Target, a helix-turn-helix protein from Pseudobacteriovorax antillogorgiicola: MLEIRNQASICFWGTMNDISNQENLIRKNTIGQLIESHRRKNGITQKYLSESLGYASNQIVSNWERGLSQPPVDLLPKLATILKIDRNTLFDVIMDCQHGILELKKRRIKIALQ

Starting binder, a 73-residue minibinder: DKAKLIEELIDKIMLKMDEAAKRYFSHFQQNGGDDDDDDDDDDDDDYEQGSKLWRMMDKFERKFDLILAAALA

Folding the sequences together gives this model.
């Protein structure tokens, strides 16, 4: 049985076949990448960012950067302030993520109606 | 024709979301640093409007989930 050894192997393999995996990929390539790049640019750890947002551990930020979950919508302005993300860029990335997820859900509905 | 009606509803919902988000983002940009009004204590509308936009996006996602559930029924 072939075993996925790390997240880099998942990225190399490209598209996942599961709908939830497709949503995770969309989040990773939009909001996740934005968070990780700006966090690294500012030289702060996932743990520091998590604690600044009021969380007990770095796992939540790690999940956001990997696309396994997304920041609560109410936290996005605070996240932009801490990470010094340009507001236009933040809005564009949020809309790209939202449009991607809704297009995926629209496709599921169209298939279910067939 | 049920499928056609639902597709039209989905397209309309997506257009409304895009319109509302663009309007709200334009408003958010105008208010983002120029409201130095000291008496905005009686009205925290700028922060509430920001939360309202983000909550609106979540509500649109939930609408799609409900439509999918109805389509699968």
């Amino acid at each position: 049985m072939l075993e996925i050894r790390n997240q880099a192997s998942i990225c190399f393999w490209g598209t996942m076949n599961d709908i939830s995996n497709q949503e995770n990929l969309i989040r990773k390539n939009t909001i996740g990448q934005l968070i990780e790049s700006h966090r690294r640019k500012n030289g702060i750890t996932q743990k520091y960012l998590s604690e600044s947002l009021g969380y007990a551990s770095n796992q939540i930020v790690s999940n956001w950067e990997r696309g396994l979950s997304q920041p609560p919508v109410d936290l996005l302005p605070k996240l932009a302030t801490i990470l010094k993300i340009d507001r236009n860029t933040l809005f564009d990335v949020i809309m790209d993520c939202q449009h991607g997820i809704l297009e995926l859900k629209k496709r599921r509905i169209k298939i279910a109606l067939q | 024709d049920k499928a056609k009606l639902i597709e039209e509803l989905i397209d309309k919902i997506m257009l409304k979301m895009d319109e509302a988000a663009k309007r709200y983002f334009s408003h958010f940009q105008q208010n983002g640093g120029d409201d130095d009004d000291d008496d905005d204590d009686d009205d925290d509308d700028d922060y509430e409007q920001g939360s309202k936009l983000w909550r609106m996006m979540d509500k649109f996602e939930r609408k799609f989930d409900l439509i999918l559930a109805a389509a699968l029924a």

The site ran mainly along the target's helical stretch from R87 to L113, where hydrophobic residues such as F91, M95, L102 and I109 lay among charged ones. The binder met it with two helices, joined by an aspartate-rich segment. All structures, and all verdicts on binding, came from computation rather than experiment. Each mutant was built on the current lead, initially the starting binder, and compared with it.

The predicted effect of E7S on binding was neutral. In the binder's first helix, E7 had rested against target K110, whereas the short serine made no stable contact. That contact apparently mattered little, and the edit was not kept.

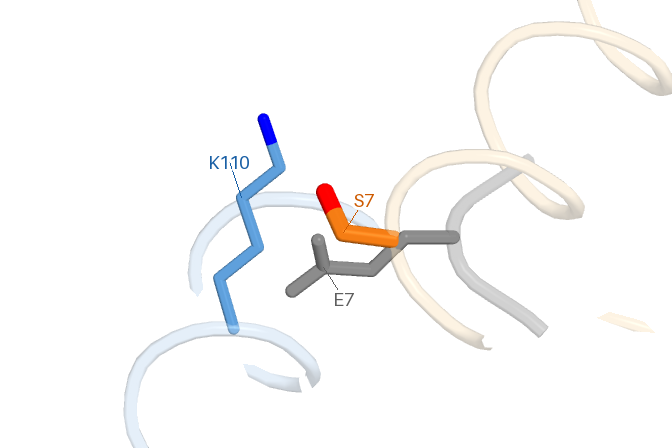
E7S near target K110, with the old side chain in gray, the new one in orange and target residues in blue, as in all the close-ups. Each close-up shows one of several predicted models, with close polar atoms joined by dashes; the discussion ignores those that don't recur across predictions.

The M17F mutant kept its predicted affinity. M17, in the first helix, had lain against target Q98, H99 and L102, and the ring retained these and added M95. Elsewhere, binder Y24 and F28 reached target F91, but binder Q29 lost its hydrogen bond to target N88. Gains and losses may have cancelled, and the lead was unchanged.

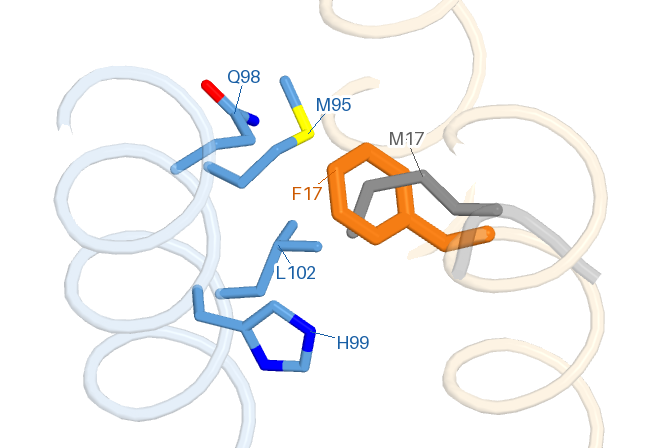
M17F with target M95, Q98, H99 and L102.

A21R/E61H/F64L was expected to gain affinity, and it became the current lead. In the first helix, A21 had touched target F91 and M95; arginine stayed on M95 and formed salt bridges with D92 and D96. In the second helix, H61 preserved the glutamate's hydrogen bond to target Q98, added one to K105 and lay against I101 and L102. L64 sat on target K105 and I109, where the phenylalanine had met L102, K105 and K106. The new polar pairings plausibly helped, but the pose also shifted, and no single edit could be credited.

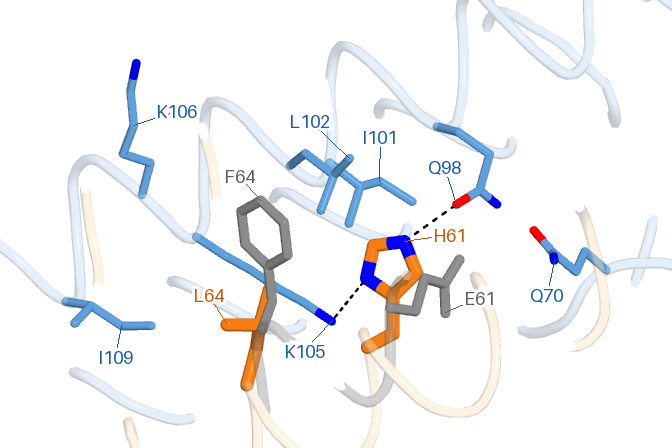
E61H and F64L with target Q98, I101, L102, K105, K106 and I109.

The modeled complex suggested that G50L tightened binding. Glycine at this second-helix position had offered the target nothing, while leucine reached target F91. Covering an aromatic side chain probably helped, as may replacing a flexible glycine with a good helix former. The edit was carried forward.

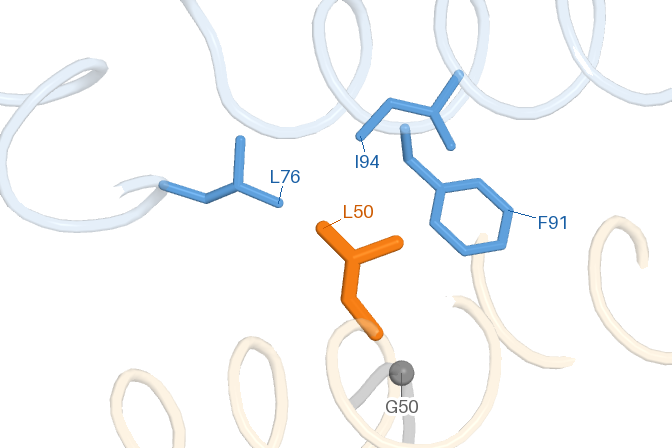
G50L with target L76, F91 and I94.

L66A had a neutral effect on predicted binding. Neither leucine nor alanine at this second-helix position held a contact with the target, which fitted the result. Only the touch between binder E7 and target K110 disappeared. The lead kept L66.

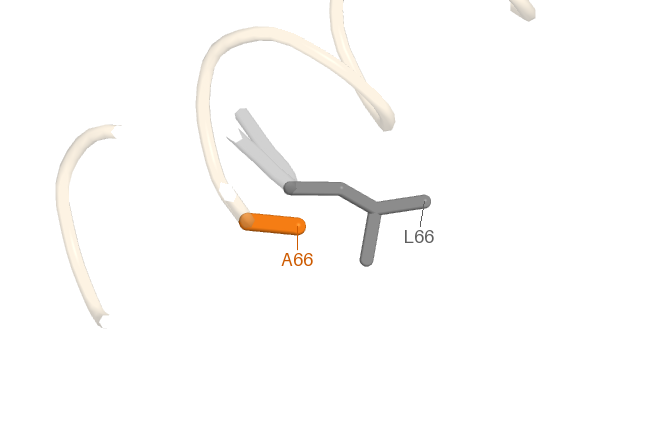
L66A, with no target residue close enough to be drawn.

M17F, tried on the current lead, gained predicted affinity and was adopted. The contacts did not explain this: methionine had touched target M95, Q98 and H99, while phenylalanine had no consistent partner in this model. Nearby, binder F25 gained contact with target F91. Since the same edit had been neutral in the starting binder, its value seemed to depend on the surrounding residues or the pose.

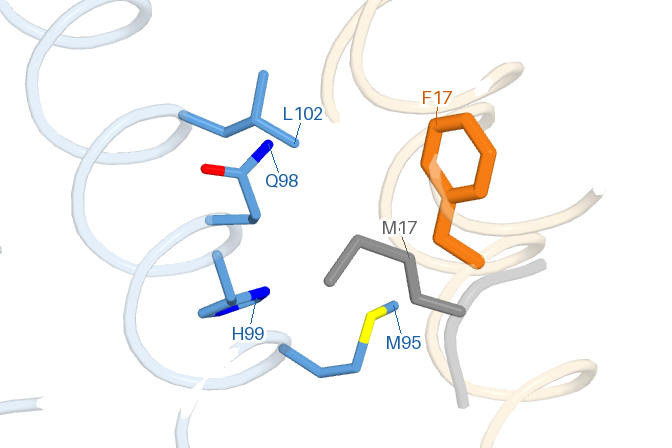
M17F in the current lead, with target M95, Q98, H99 and L102.

F28D/L68A/L72A was expected to lose a great deal of affinity and was dropped. In the first helix, F28 had leaned on target N88, which aspartate only grazed. Near the binder's C-terminus, L68 had contacted target I19, R108 and I109, but alanine reached only I109. L72 had covered target F12, T15 and A112, and alanine lost them all. Stripping this largely hydrophobic patch was a likely cause, although the edits were not separated.

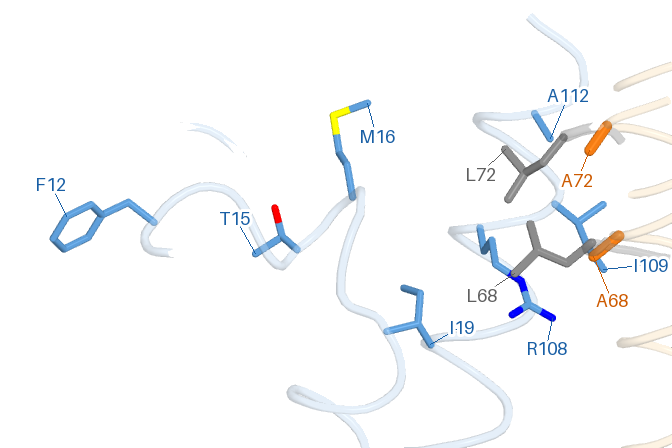
L68A and L72A with target F12, T15, I19, R108, I109 and A112.

Modeling suggested that D18I/Y24F/L72K left binding about the same. In the first helix, D18 had only brushed target H99 and isoleucine made no lasting contact, while F24 lay on target F91 just as the tyrosine had. K72 gave up the leucine's contacts with target F12, T15 and A112 and brought a positive charge close to R108. Unless the other edits compensated, L72 was dispensable, which pointed toward L68 or F28 in the preceding mutant. None of these edits was kept.

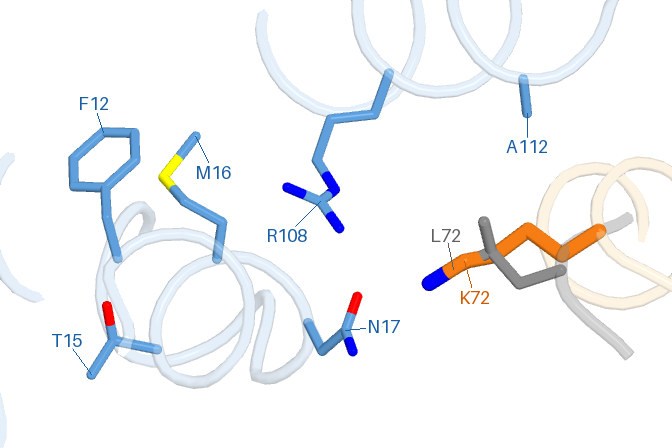
L72K with target F12, T15, R108 and A112.

The predicted effect of L53A/L68V was strongly detrimental, and the lead stood. Both edits shortened leucines in the second helix. Position 53 lost its contact with target M95, and V68 kept target I109 but fell short of I19 and R108. Both mutants that shortened L68 had lost these same partners and fared badly, suggesting that leucine's reach mattered there. Position 68 was never changed alone, however, and L53A may have shared the blame.

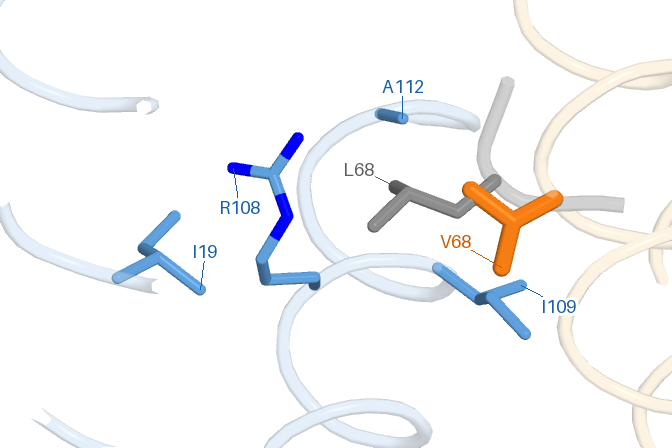
L68V with target I19, R108, I109 and A112.

The F25K mutant held its predicted affinity. In the first helix, F25 had rested on target N88, F91 and D92. Lysine stayed against F91, presumably through its aliphatic stem, and formed a salt bridge with D92. A charge pair seemed to substitute for some ring contact without net benefit, so the lead retained F25.

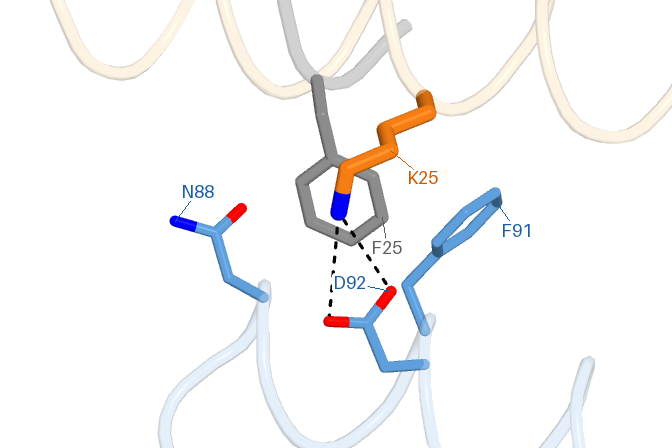
F25K with target N88, F91 and D92.

R21F was expected to match the affinity of the current lead and was not adopted. Arginine had made salt bridges with target D92 and D96, hydrogen-bonded to the D92 backbone and touched M95. Phenylalanine gave up the polar bonds and settled against target F91, I94 and M95. With acidic and hydrophobic neighbors both in reach, the position apparently had two comparable ways to engage the target.

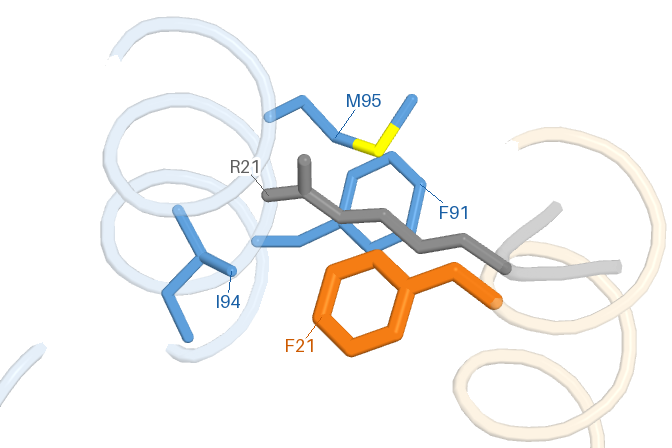
R21F with target F91, I94 and M95, the old binder being laid onto the new pose.

The modeled complex indicated that M57L strengthened binding, and this mutant became the current lead. Both methionine and leucine, in the middle of the second helix, sat against target M95 and Q98, so the contacts offered no explanation. The less flexible leucine may have filled the same space at a lower cost in conformational freedom.

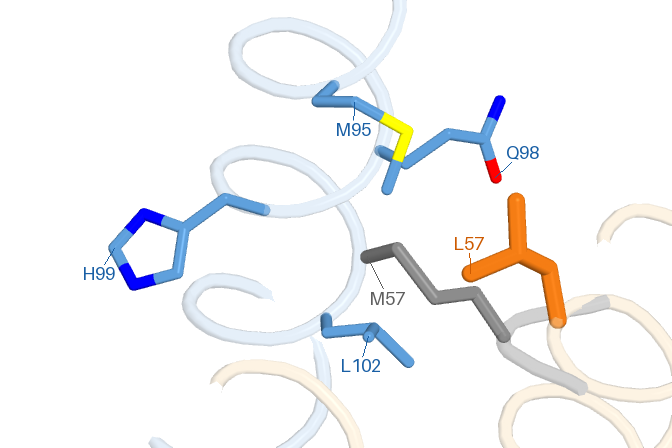
M57L with target M95, Q98, H99 and L102.

The effect of R21E on computed binding was severely unfavorable, and it was discarded. Glutamate still touched target M95 but lost the arginine's bonds to D92 and D96, and binder L57 slipped off M95. Phenylalanine had given up those bonds without penalty, so their loss alone was an unlikely explanation. More probably, glutamate put a negative charge near the target's aspartates while offering none of the ring's extra hydrophobic contact.

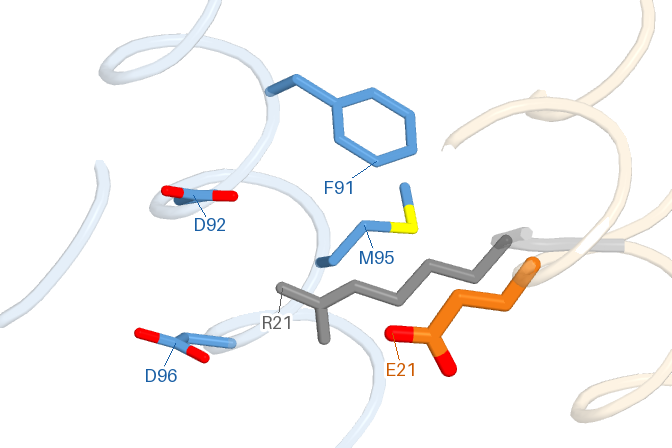
R21E with target F91, D92, M95 and D96.

The M14K mutant lost much of its predicted affinity and was set aside. M14, in the first helix, had lain across target L102 and E103. Lysine formed a salt bridge with E103, but it left L102 and came close to the positive charge of target K106. Binder I10 also lost contact with target I109. The new charge pair apparently could not make up for the methionine's fit in this mixed environment.

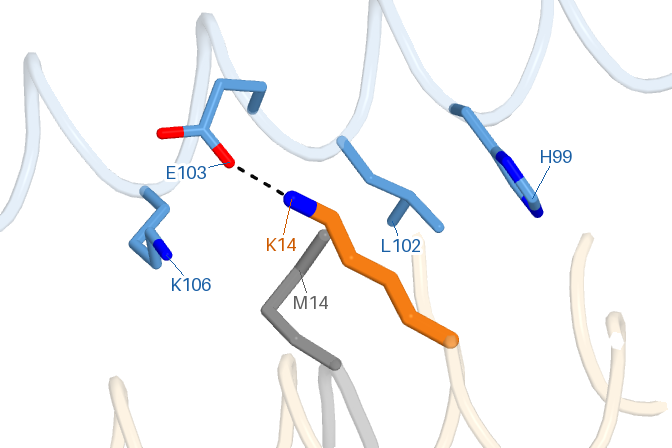
M14K with target H99, L102, E103 and K106.

G32V/D46E was expected to gain affinity and was carried forward. Position 32, in the binder's loop, had no stable target contact as either glycine or valine. Early in the second helix, D46 had also been unengaged, whereas the longer glutamate formed a salt bridge with target R87. That bridge was the visible candidate for the gain, though an effect of valine on the loop could not be excluded.

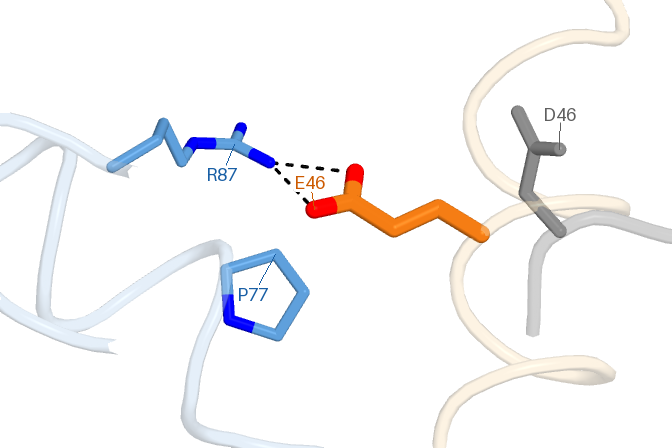
D46E with target P77 and R87.

The model suggested that M14I/D38G/D42A loosened binding sharply, so the lead stayed as it was. Binder positions 38, in the loop, and 42, at the start of the second helix, were out of contact before and after. I14 kept target L102 but exchanged E103 for K106, while binder F17 lost target Q98 and binder L57 lost target M95. Together with M14K, this hinted that position 14 needed a side chain both uncharged and long and flexible. Removing the two aspartates could also have contributed, by altering the binder's charge or local structure.

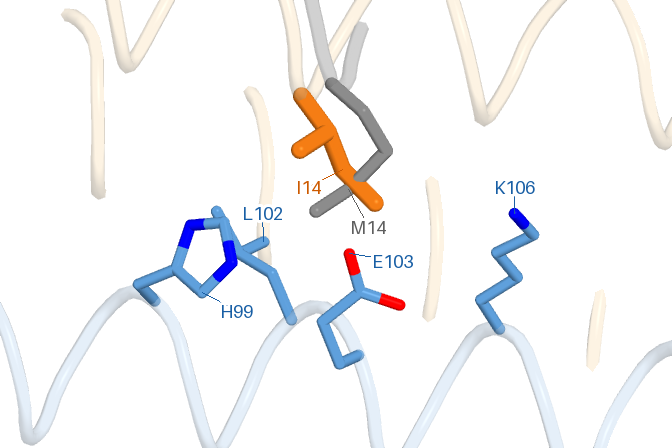
M14I with target H99, L102, E103 and K106.

Retested on the current lead, F25K had a neutral effect on predicted binding. Phenylalanine had contacted target N88 and F91; lysine again kept F91 and paired with D92. The exchange thus looked even in both backgrounds, and F25 remained.

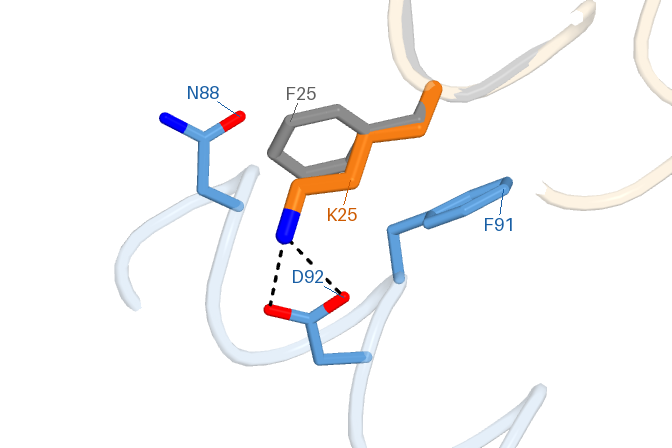
F25K in the current lead, with target N88, F91 and D92.

The best design overall carried M17F/A21R/G32V/D46E/G50L/M57L/E61H/F64L. It was predicted to bind far better than the starting binder, with a confidently modeled interface.

Final binder: DKAKLIEELIDKIMLKFDEARKRYFSHFQQNVGDDDDDDDDDDDDEYEQLSKLWRMLDKFHRKLDLILAAALA

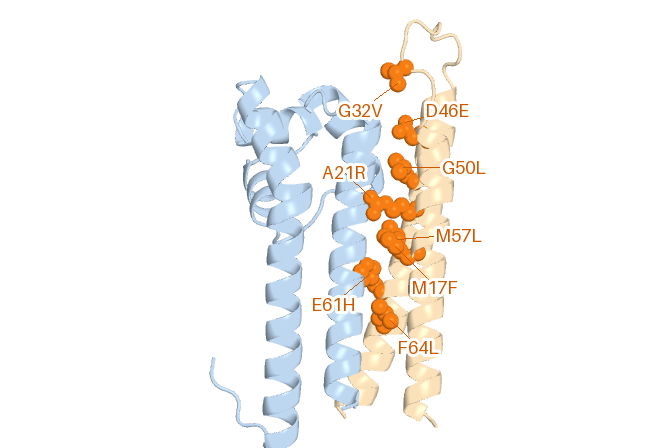
The whole final complex, with the target in pale blue, the binder in pale orange and side chains that differ from the start as orange spheres.

The predictions favored a binder that covered the target's long hydrophobic face from both helices. Leucines at binder positions 50 and 57 each helped as single edits, as did F17 once the background had changed. In the final model, binder L50 lay on target V73 and P77, L57 on target M95 and Q98, and F17 on target M95, Q98, H99 and L102. Binder M14 was best left on target L102 and E103. Binder L53, on target F91 and M95, and L68, on target M16, I19, R108 and I109, were best kept full-sized, although both were only ever changed in combination. Binder W54, against target V73, L76 and I94, was never varied.

Around this core, the predictions favored complementary polar groups, each introduced alongside other edits: binder R21 at target D92 and D96, E46 at target R87, and H61 at target Q98 and K105. Binder position 21 also accepted phenylalanine, position 25 took phenylalanine or lysine, and positions 7 and 66 tolerated small residues. The changes to avoid were an acid at binder position 21, lysine and possibly isoleucine at 14, and combinations that shortened L68 along with other hydrophobic contacts. A new salt bridge was no guarantee of better predicted binding when it came at the cost of hydrophobic contact.